How do you hold on to a helical surface where oily side chains lie among charged ones? A binder has to cover the leucines, alanines and phenylalanine without burying the neighboring charges unpaired. That is the problem posed by our target, an iron-containing redox enzyme family protein from a Chloroflexota bacterium.

Here is the target: MSTDAPAQRFVDEVINDIIEPGVERLLESRYFADLRAGTLTKRRMQGFAIQHYRHNMAILKGFALLAVQAAPRNDLFRVYAGGLNEEITHPDMCKKFGFALGLNDDDFENALPAYGCLAHTAACLHDMYLATPAQMRANALSNETMVQRYSTEFDNHLRSYGIPEEAMEFFVVHKGADIEHTERAANAIAQLAVTDEEQERVRAVCRNMAKFKLGKFESIYDEYA

And here is our starting minibinder, with 63 residues and three helices: MKIDLDNPDDRKKLAAIMAKALDKAREEGMSPEEYREELAKYLKDFGADDEDVEEVFKFLKEY

The predicted pose of the binder on its target:
Amino acid sequence: MSTDAPAQRFVDEVINDIIEPGVERLLESRYFADLRAGTLTKRRMQGFAIQHYRHNMAILKGFALLAVQAAPRNDLFRVYAGGLNEEITHPDMCKKFGFALGLNDDDFENALPAYGCLAHTAACLHDMYLATPAQMRANALSNETMVQRYSTEFDNHLRSYGIPEEAMEFFVVHKGADIEHTERAANAIAQLAVTDEEQERVRAVCRNMAKFKLGKFESIYDEYA
Amino acid sequence: MKIDLDNPDDRKKLAAIMAKALDKAREEGMSPEEYREELAKYLKDFGADDEDVEEVFKFLKEY
Repeated sequence: MSTDAPAQRFVDEVINDIIEPGVERLLESRYFADLRAGTLTKRRMQGFAIQHYRHNMAILKGFALLAVQAAPRNDLFRVYAGGLNEEITHPDMCKKFGFALGLNDDDFENALPAYGCLAHTAACLHDMYLATPAQMRANALSNETMVQRYSTEFDNHLRSYGIPEEAMEFFVVHKGADIEHTERAANAIAQLAVTDEEQERVRAVCRNMAKFKLGKFESIYDEYA
Repeated sequence: MKIDLDNPDDRKKLAAIMAKALDKAREEGMSPEEYREELAKYLKDFGADDEDVEEVFKFLKEY
């Protein structure tokens, strides 16, 4: 299936002008600056483990609920059922990282959401439940790109903090995000967002996701001081 | 008996089976391989044969 030149130009614009600058701002933020400098505290690393675990659990719940509702619509069902299947063990990867940092199960089970982490998760659930298919794919493209990029940062730097290889699974898995999956999301956006109105909705989702992801890490930085 | 992923009723059955497997994976902290084995067991309990199970996993991975 080929994408015509205007549709490809729109998707390229979203990636280059919105998603990539958002990635750059995230990786230049305090959390990642400290990570690269070797000065990120153990507590702030624990914060990522705890807060991302909570995010994973909420998103799994979202996928499960939406897969049942999406059964009549094969394309949406694939997204939610496939997403559930792919993500079902990811909360345990967060726990493996946190256990290496001295956390226990109660630390994960009893944690309250940080403000920016709750906001990011709520926005993801909104885009899954209340948004158009193009907006949902835009959310996925934006978040998957950012997770791949920051997982690469973690993978490049965490071992110098003494994190053992068996605790690195989350980052190793997510730095190797399937390029085919991001290409599929990009192609789907090109096919679904054909009107100016839908294209602007896609841009807004990606702009918002950049801000929400930055806010997540800023909140972890501040609350796990 | 057979799972036909072009049939909406069978997709609903698959989602219910996956939700059940999710509950168990949460309770036991399953690895990806352990989860897939449990999902396959639940599918077979509902009448899937090995070919059906393979088709379900191909379906789930293609997205």

Every structure and every effect on binding that we discuss is computed, and none is measured. Each variant is built on the best design so far, the current lead, and the swapped residues always belong to the binder.

## Variant 1: Glu62His

Under Glu62His, the predicted interface becomes neither stronger nor weaker. In the binder's tail, glutamate forms a salt bridge with target Arg78, whereas histidine reaches that arginine through a backbone hydrogen bond. The charge pair seems dispensable, and we keep the starting design.

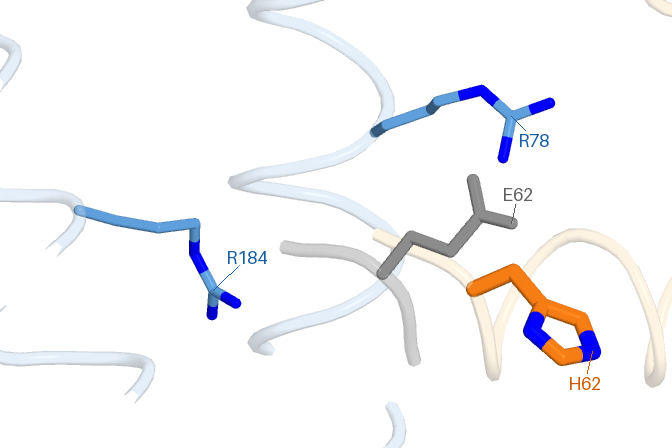
Glu62His is shown with the old side chain in gray, the new one in orange, and target Arg78 and Arg184 in blue. Each close-up shows one of several predicted models, with close polar atoms joined by dashes; the text goes by what most predictions agree on, which may be fewer bonds.

## Variant 2: Arg11Leu

The binder bearing Arg11Leu is expected to engage the target less tightly than the current lead does. From helix 1, arginine hydrogen-bonds to the backbone of target Ala71 and rests against Ala71, Asn74 and Phe77. Leucine may lack the reach or polarity for this, but the variant cannot be placed reliably enough to tell. Arginine stays.

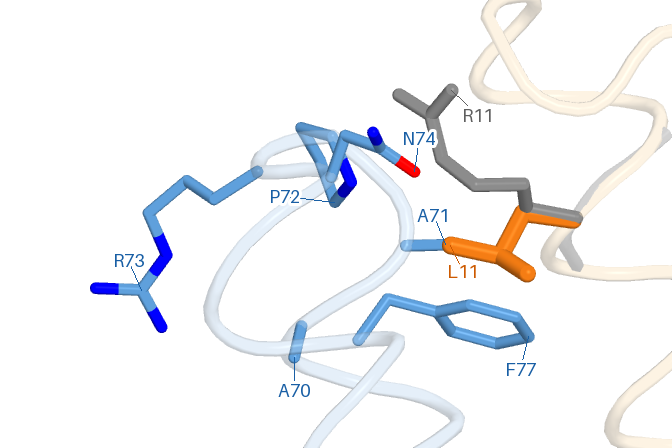
Arg11Leu is laid onto the earlier design's pose, near target Ala71, Asn74 and Phe77.

## Variant 3: Tyr35Phe

Once Tyr35Phe is in place, the modelled binder holds the target more loosely. Tyrosine, in helix 2, lies against target Asn85 and Ile88. The swap removes only a hydroxyl, so that group presumably contributes, though the new arrangement is too uncertain to show how. We keep tyrosine.

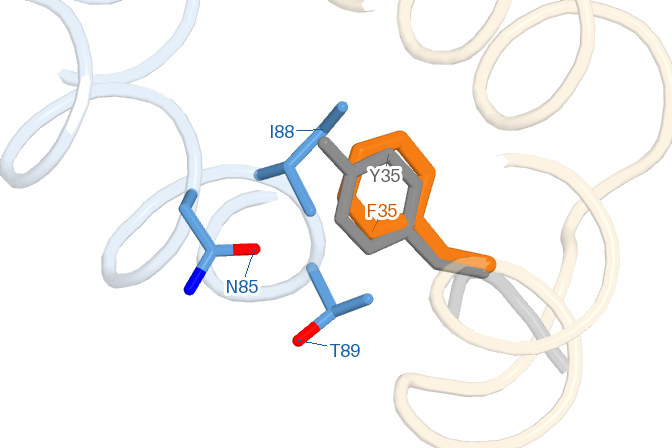
Tyr35Phe is laid onto the earlier design's pose, beside target Asn85, Ile88 and Thr89.

## Variant 4: Ala19Leu

Under Ala19Leu, the computed interface becomes stronger. Alanine at this point in helix 1 has no lasting contact, while leucine reaches target Lys61, Ala64 and Leu65, probably covering nonpolar surface that a methyl group leaves bare.

Notice the gains along the same helix. Binder Lys12 now meets target Ala71, binder Asp23 forms a salt bridge with target Lys61, and binder Arg26 hydrogen-bonds to the backbone of target Met57. This variant becomes the current lead.

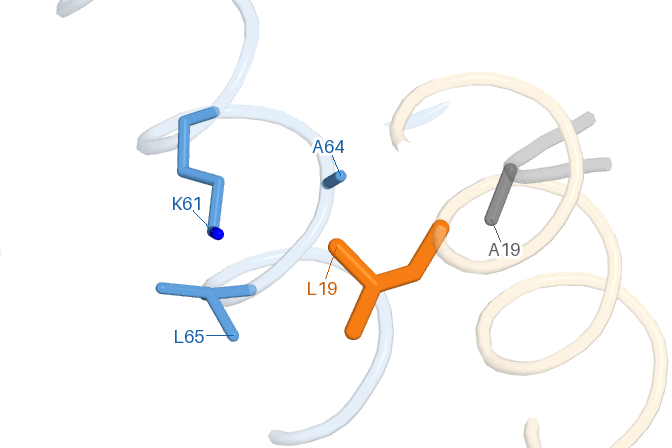
Ala19Leu is shown with target Lys61, Ala64 and Leu65.

## Variant 5: Leu60Met

The binder bearing Leu60Met is predicted to engage the target far less tightly than the current lead. Leucine, in helix 3, sits against target Ala81 and Asn85, and with methionine no dependable binding geometry emerges. Both are hydrophobic, so the longer, more flexible chain may be the trouble, but that is conjecture. Leucine stays.

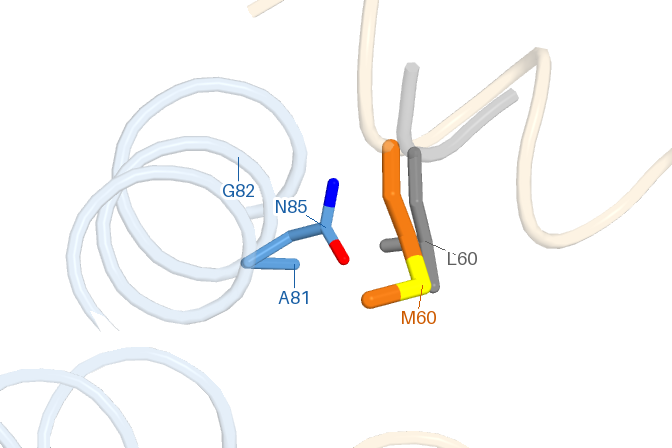
Leu60Met is shown with target Ala81, Gly82 and Asn85.

## Variant 6: Arg26Met

Once Arg26Met is made, we expect tighter binding. Arginine in helix 1 touches target Met57 and hydrogen-bonds to its backbone. Methionine gives up that bond and contacts both Met57 and Leu60 of the target. An uncharged side chain plausibly suits this oily patch better, and we carry the swap forward.

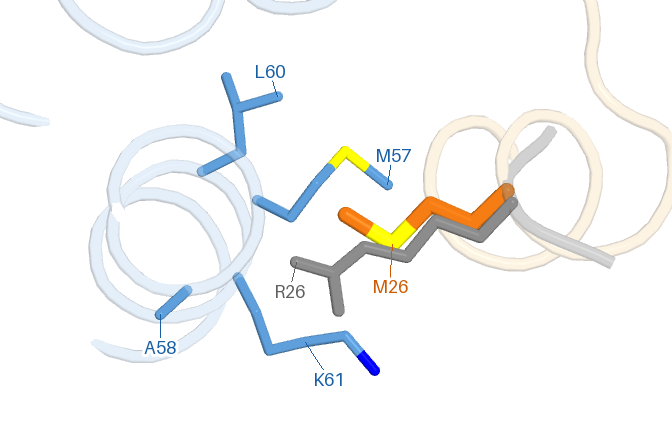
Arg26Met is shown with target Met57, Ala58, Leu60 and Lys61.

## Variant 7: Pro8Tyr

Under Pro8Tyr, the predicted interface becomes much weaker. Proline only grazes target Ala71 and Pro72, and tyrosine leans more fully on both, so the contacts don't explain the loss. Perhaps proline's rigidity helps to shape the start of helix 1. We keep it.

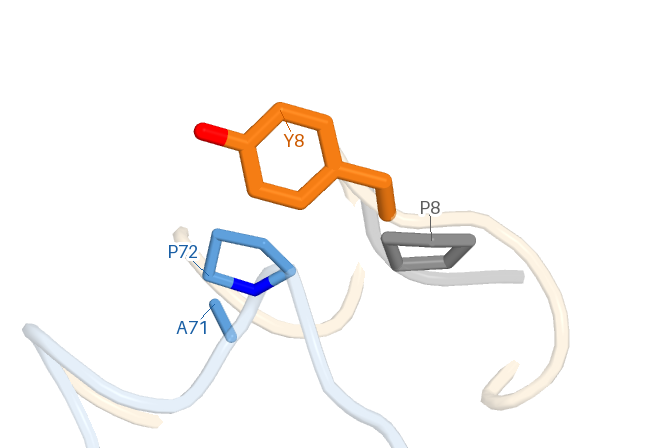
Pro8Tyr is shown with target Ala71 and Pro72.

## Variant 8: Ala15Pro

With Ala15Pro, the modelled binder engages the target far less tightly than the current lead. Alanine nestles against target Ala67 and Val68, while the proline variant has no trustworthy placement. Here we are inside helix 1, where proline cannot donate the usual backbone hydrogen bond and probably distorts the helix. Alanine stays.

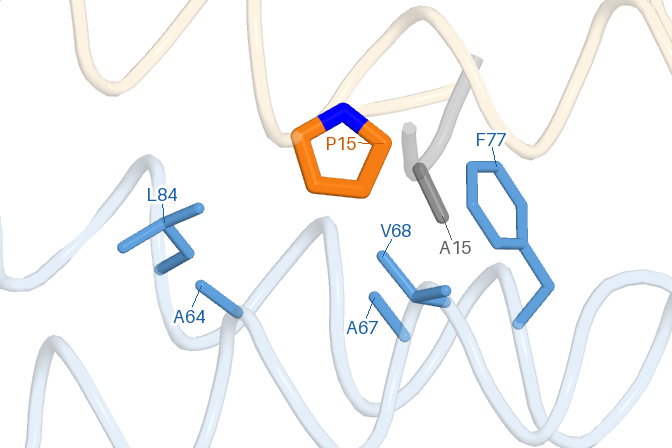
Ala15Pro is shown with target Ala64, Ala67, Val68, Phe77 and Leu84.

## Variant 9: Pro32Gly and Tyr63His

Once Pro32Gly and Tyr63His are both in place, the binder is predicted to bind far more tightly. In helix 2, proline lies against target Ile88, Thr89 and Asp92, and glycine trades that packing for a backbone hydrogen bond to Asp92. Unlike proline, it has an amide hydrogen to offer a carboxylate. Nearby, binder Arg36 gains a hydrogen bond to the backbone of target Asn85.

At the tail, histidine retains tyrosine's contacts with target Arg78 and Gly82 and its hydrogen bond to Glu86. It lets go of Val79 and Gly83 and settles against Glu86. We cannot divide the credit between the swaps, and both enter the current lead.

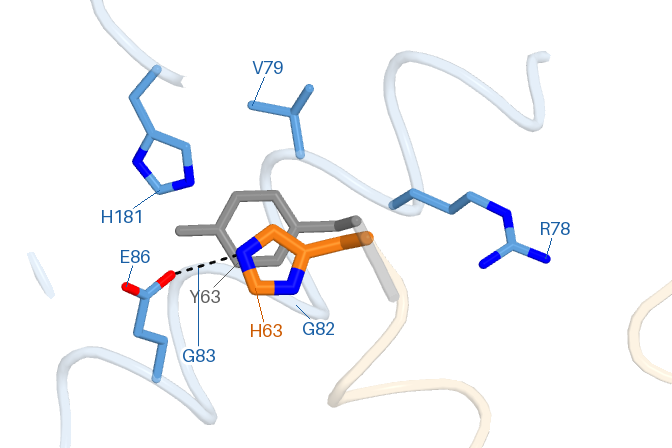
Tyr63His is shown with target Arg78, Val79, Gly82, Gly83, Glu86 and His181.

## Variant 10: Asp23Glu and Asp50Glu

Under Asp23Glu and Asp50Glu, the computed interface is about as strong as before. At position 23, the salt bridge with target Lys61 fades to a glancing contact, which suggests that it is not essential. Position 50, in helix 3, has no steady partner either way. Neither swap is kept.

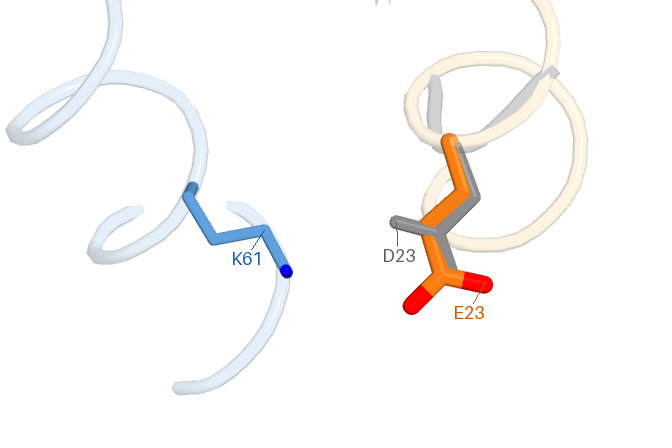
Asp23Glu is shown with target Lys61.

## Variant 11: Ala15Glu and Asp23Lys

The binder bearing Ala15Glu and Asp23Lys is expected to engage far less tightly than the current lead, and where it sits becomes unclear. Glutamate brings bulk and charge to the spot where alanine meets target Ala67, Val68 and Phe77. Lysine replaces the salt bridge partner of target Lys61 with a like charge. Either could hurt, and we drop both.

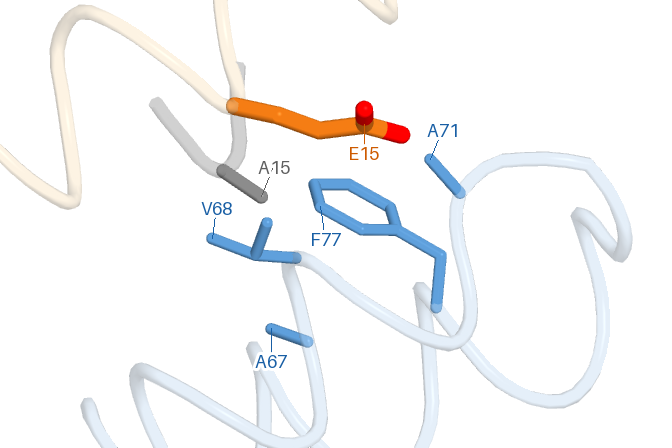
Ala15Glu is shown with target Ala67, Val68, Ala71 and Phe77.

## Variant 12: Tyr35Trp and Leu60Ser

Once Tyr35Trp and Leu60Ser are made, predicted binding loosens. Tryptophan keeps tyrosine's contact with target Ile88 and adds Leu84. Serine meets target Gly82, Asn85 and Glu86, where leucine covers Ala81 and Asn85.

Meanwhile, binder Leu22 loses touch with target Leu84, and binder Arg36 and His63 lose hydrogen bonds to target Asn85 and Glu86, respectively. The pair seems to unsettle the surrounding interface, though we cannot blame either swap alone. The current lead stands.

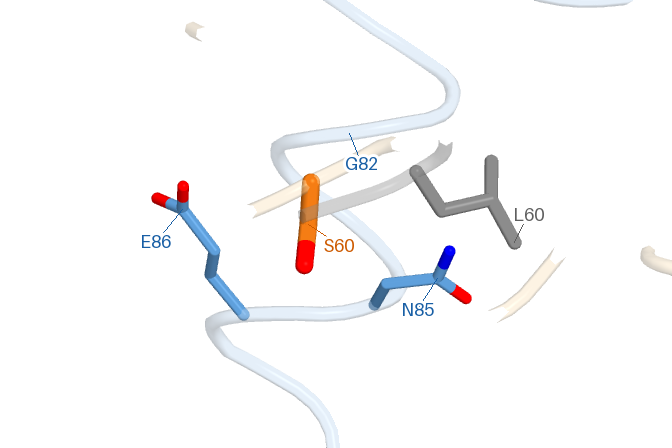
Leu60Ser is shown near target Gly82, Asn85 and Glu86, with the old binder laid onto the new pose.

## Variant 13: Arg11Thr

Under Arg11Thr, the modelled interface becomes weaker. Threonine preserves the hydrogen bond to the backbone of target Ala71 and still touches Phe77, but loses the packing against Ala71 and Asn74. New contacts from binder Lys12 to target Pro72, and from binder Leu19 to target Val68, don't compensate. Since leucine also falls short here, arginine's length probably matters, and we keep it.

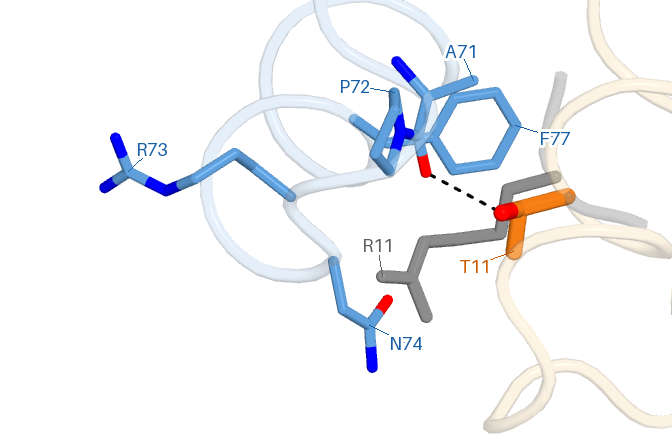
Arg11Thr is shown with target Ala71, Pro72, Arg73, Asn74 and Phe77.

## Variant 14: Ser31Thr

The binder bearing Ser31Thr is predicted to engage about as tightly as the current lead. Either residue merely brushes target Asp92 from the loop before helix 2, so the extra methyl group seems to have little to do. Serine stays.

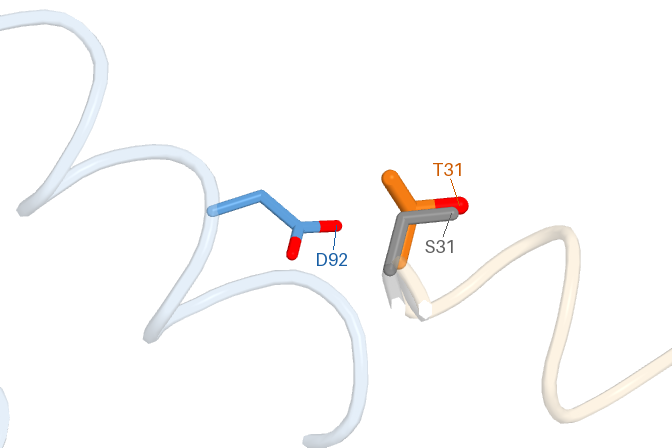
Ser31Thr is shown with target Asp92.

## Variant 15: Arg36Lys

Once Arg36Lys is in place, we expect binding much as before. Arginine, in helix 2, hydrogen-bonds to the backbone and side chain of target Asn85, while lysine only skims Asn85 and Ile88. Those bonds may add little net benefit, as often happens when water competes for polar groups. The current lead is unchanged.

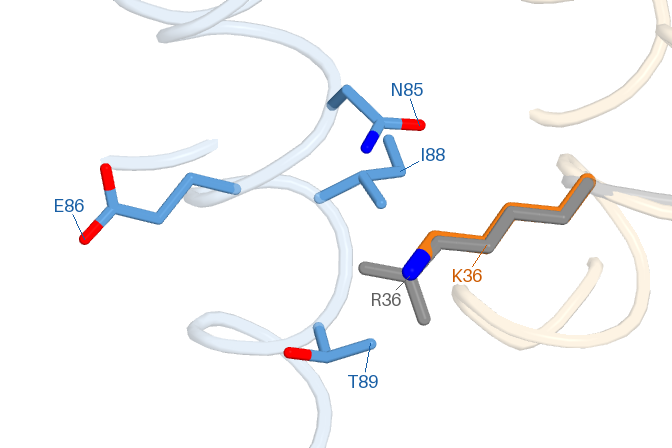
Arg36Lys is shown with target Asn85, Glu86, Ile88 and Thr89.

## Variant 16: Ser31Thr and Phe46Ala

Under Ser31Thr and Phe46Ala, the computed strength of the interface hardly moves. Position 31 still just grazes target Asp92. Position 46, in helix 2, has no persistent target contact before or after, which may be why losing its ring is tolerated. Neither swap goes forward.

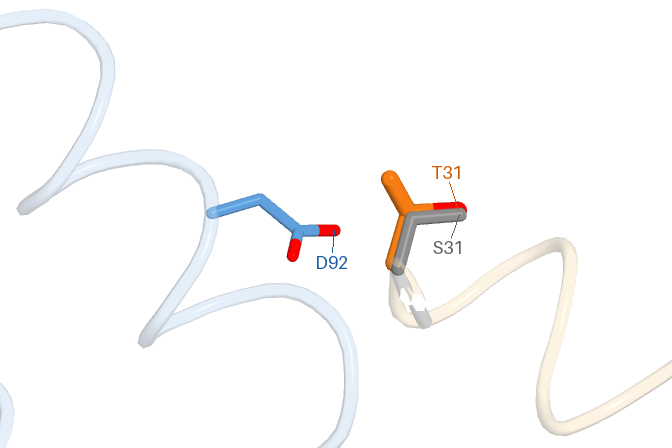
Ser31Thr from this paired variant is shown with target Asp92.

## Variant 17: Glu55Asp

With Glu55Asp, the modelled binder engages about as tightly as the current lead. This helix 3 side chain gets shorter but keeps its charge, and neither form has a regular partner on the target. Glutamate stays.

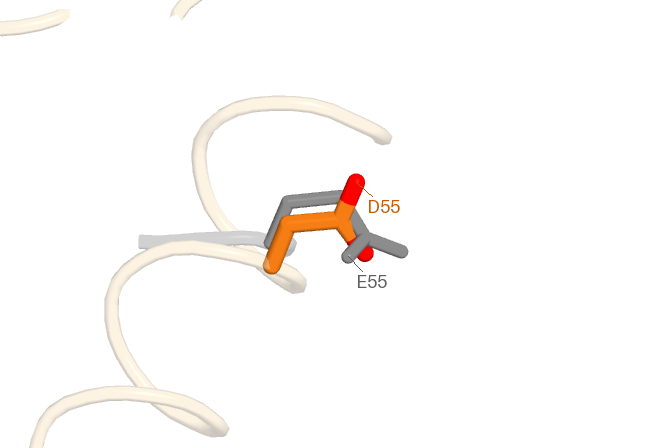
Glu55Asp is shown with no target residue close enough to be drawn.

## Variant 18: Gly32Leu

Once Gly32Leu is made, the binder is predicted to bind far more loosely. Leucine reaches target Ile88 and Pro91, but the backbone hydrogen bond to target Asp92 disappears, and binder Leu22 parts from target Leu84. Bulk here probably keeps helix 2 from seating closely, so we keep glycine.

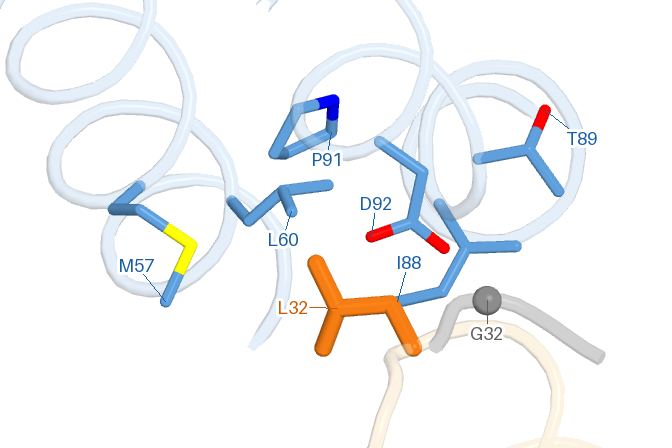
Gly32Leu is shown with target residues including Ile88, Thr89, Pro91 and Asp92.

## What this target wants

The best design carries Ala19Leu, Arg26Met, Pro32Gly and Tyr63His. Its interface is modelled with confidence, and its predicted binding is far stronger than that of the starting design.

Here is its sequence: MKIDLDNPDDRKKLAAIMLKALDKAMEEGMSGEEYREELAKYLKDFGADDEDVEEVFKFLKEH

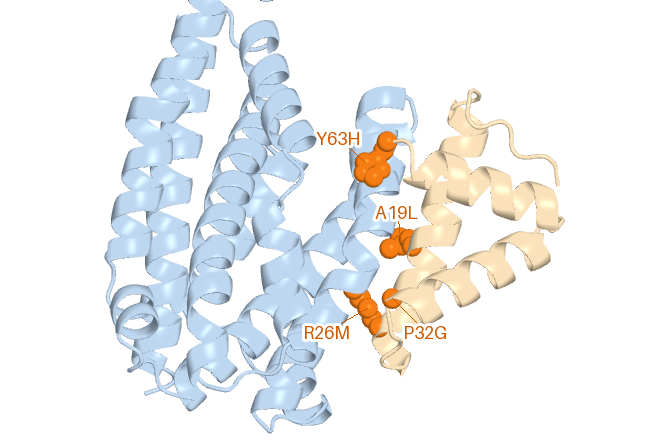
The whole final complex is shown with the target in pale blue, the binder in pale orange, and side chains that differ from the start as orange spheres.

So what do the predictions favor? Along binder helix 1, they favor a long arginine at 11 beside target Ala71 and Asn74, a small alanine at 15 against Ala67, Val68 and Phe77, leucine at 19 over Ala64 and Leu65, and nonpolar methionine at 26 by Met57. Binder Leu14, Met18, Leu22 and Phe59 complete the packing around target Phe77, Ala81 and Leu84, although no swap tests them.

Across the rest of the binder, they favor tyrosine at 35 on target Ile88 and leucine at 60 on Ala81 and Asn85. They also favor the combination of glycine at 32 and histidine at 63, which hydrogen-bond to target Asp92 and Glu86, respectively. The polar contacts from binder positions 23, 36 and 62 look more negotiable.

They argue against proline at 15, bulk at 32, tyrosine in place of Pro8, and an acid at 15 combined with a base at 23. Even mild swaps at 35 and 60 carry a predicted cost. This target appears to reward nonpolar side chains where there is room for them, and small residues where the binder has to come close.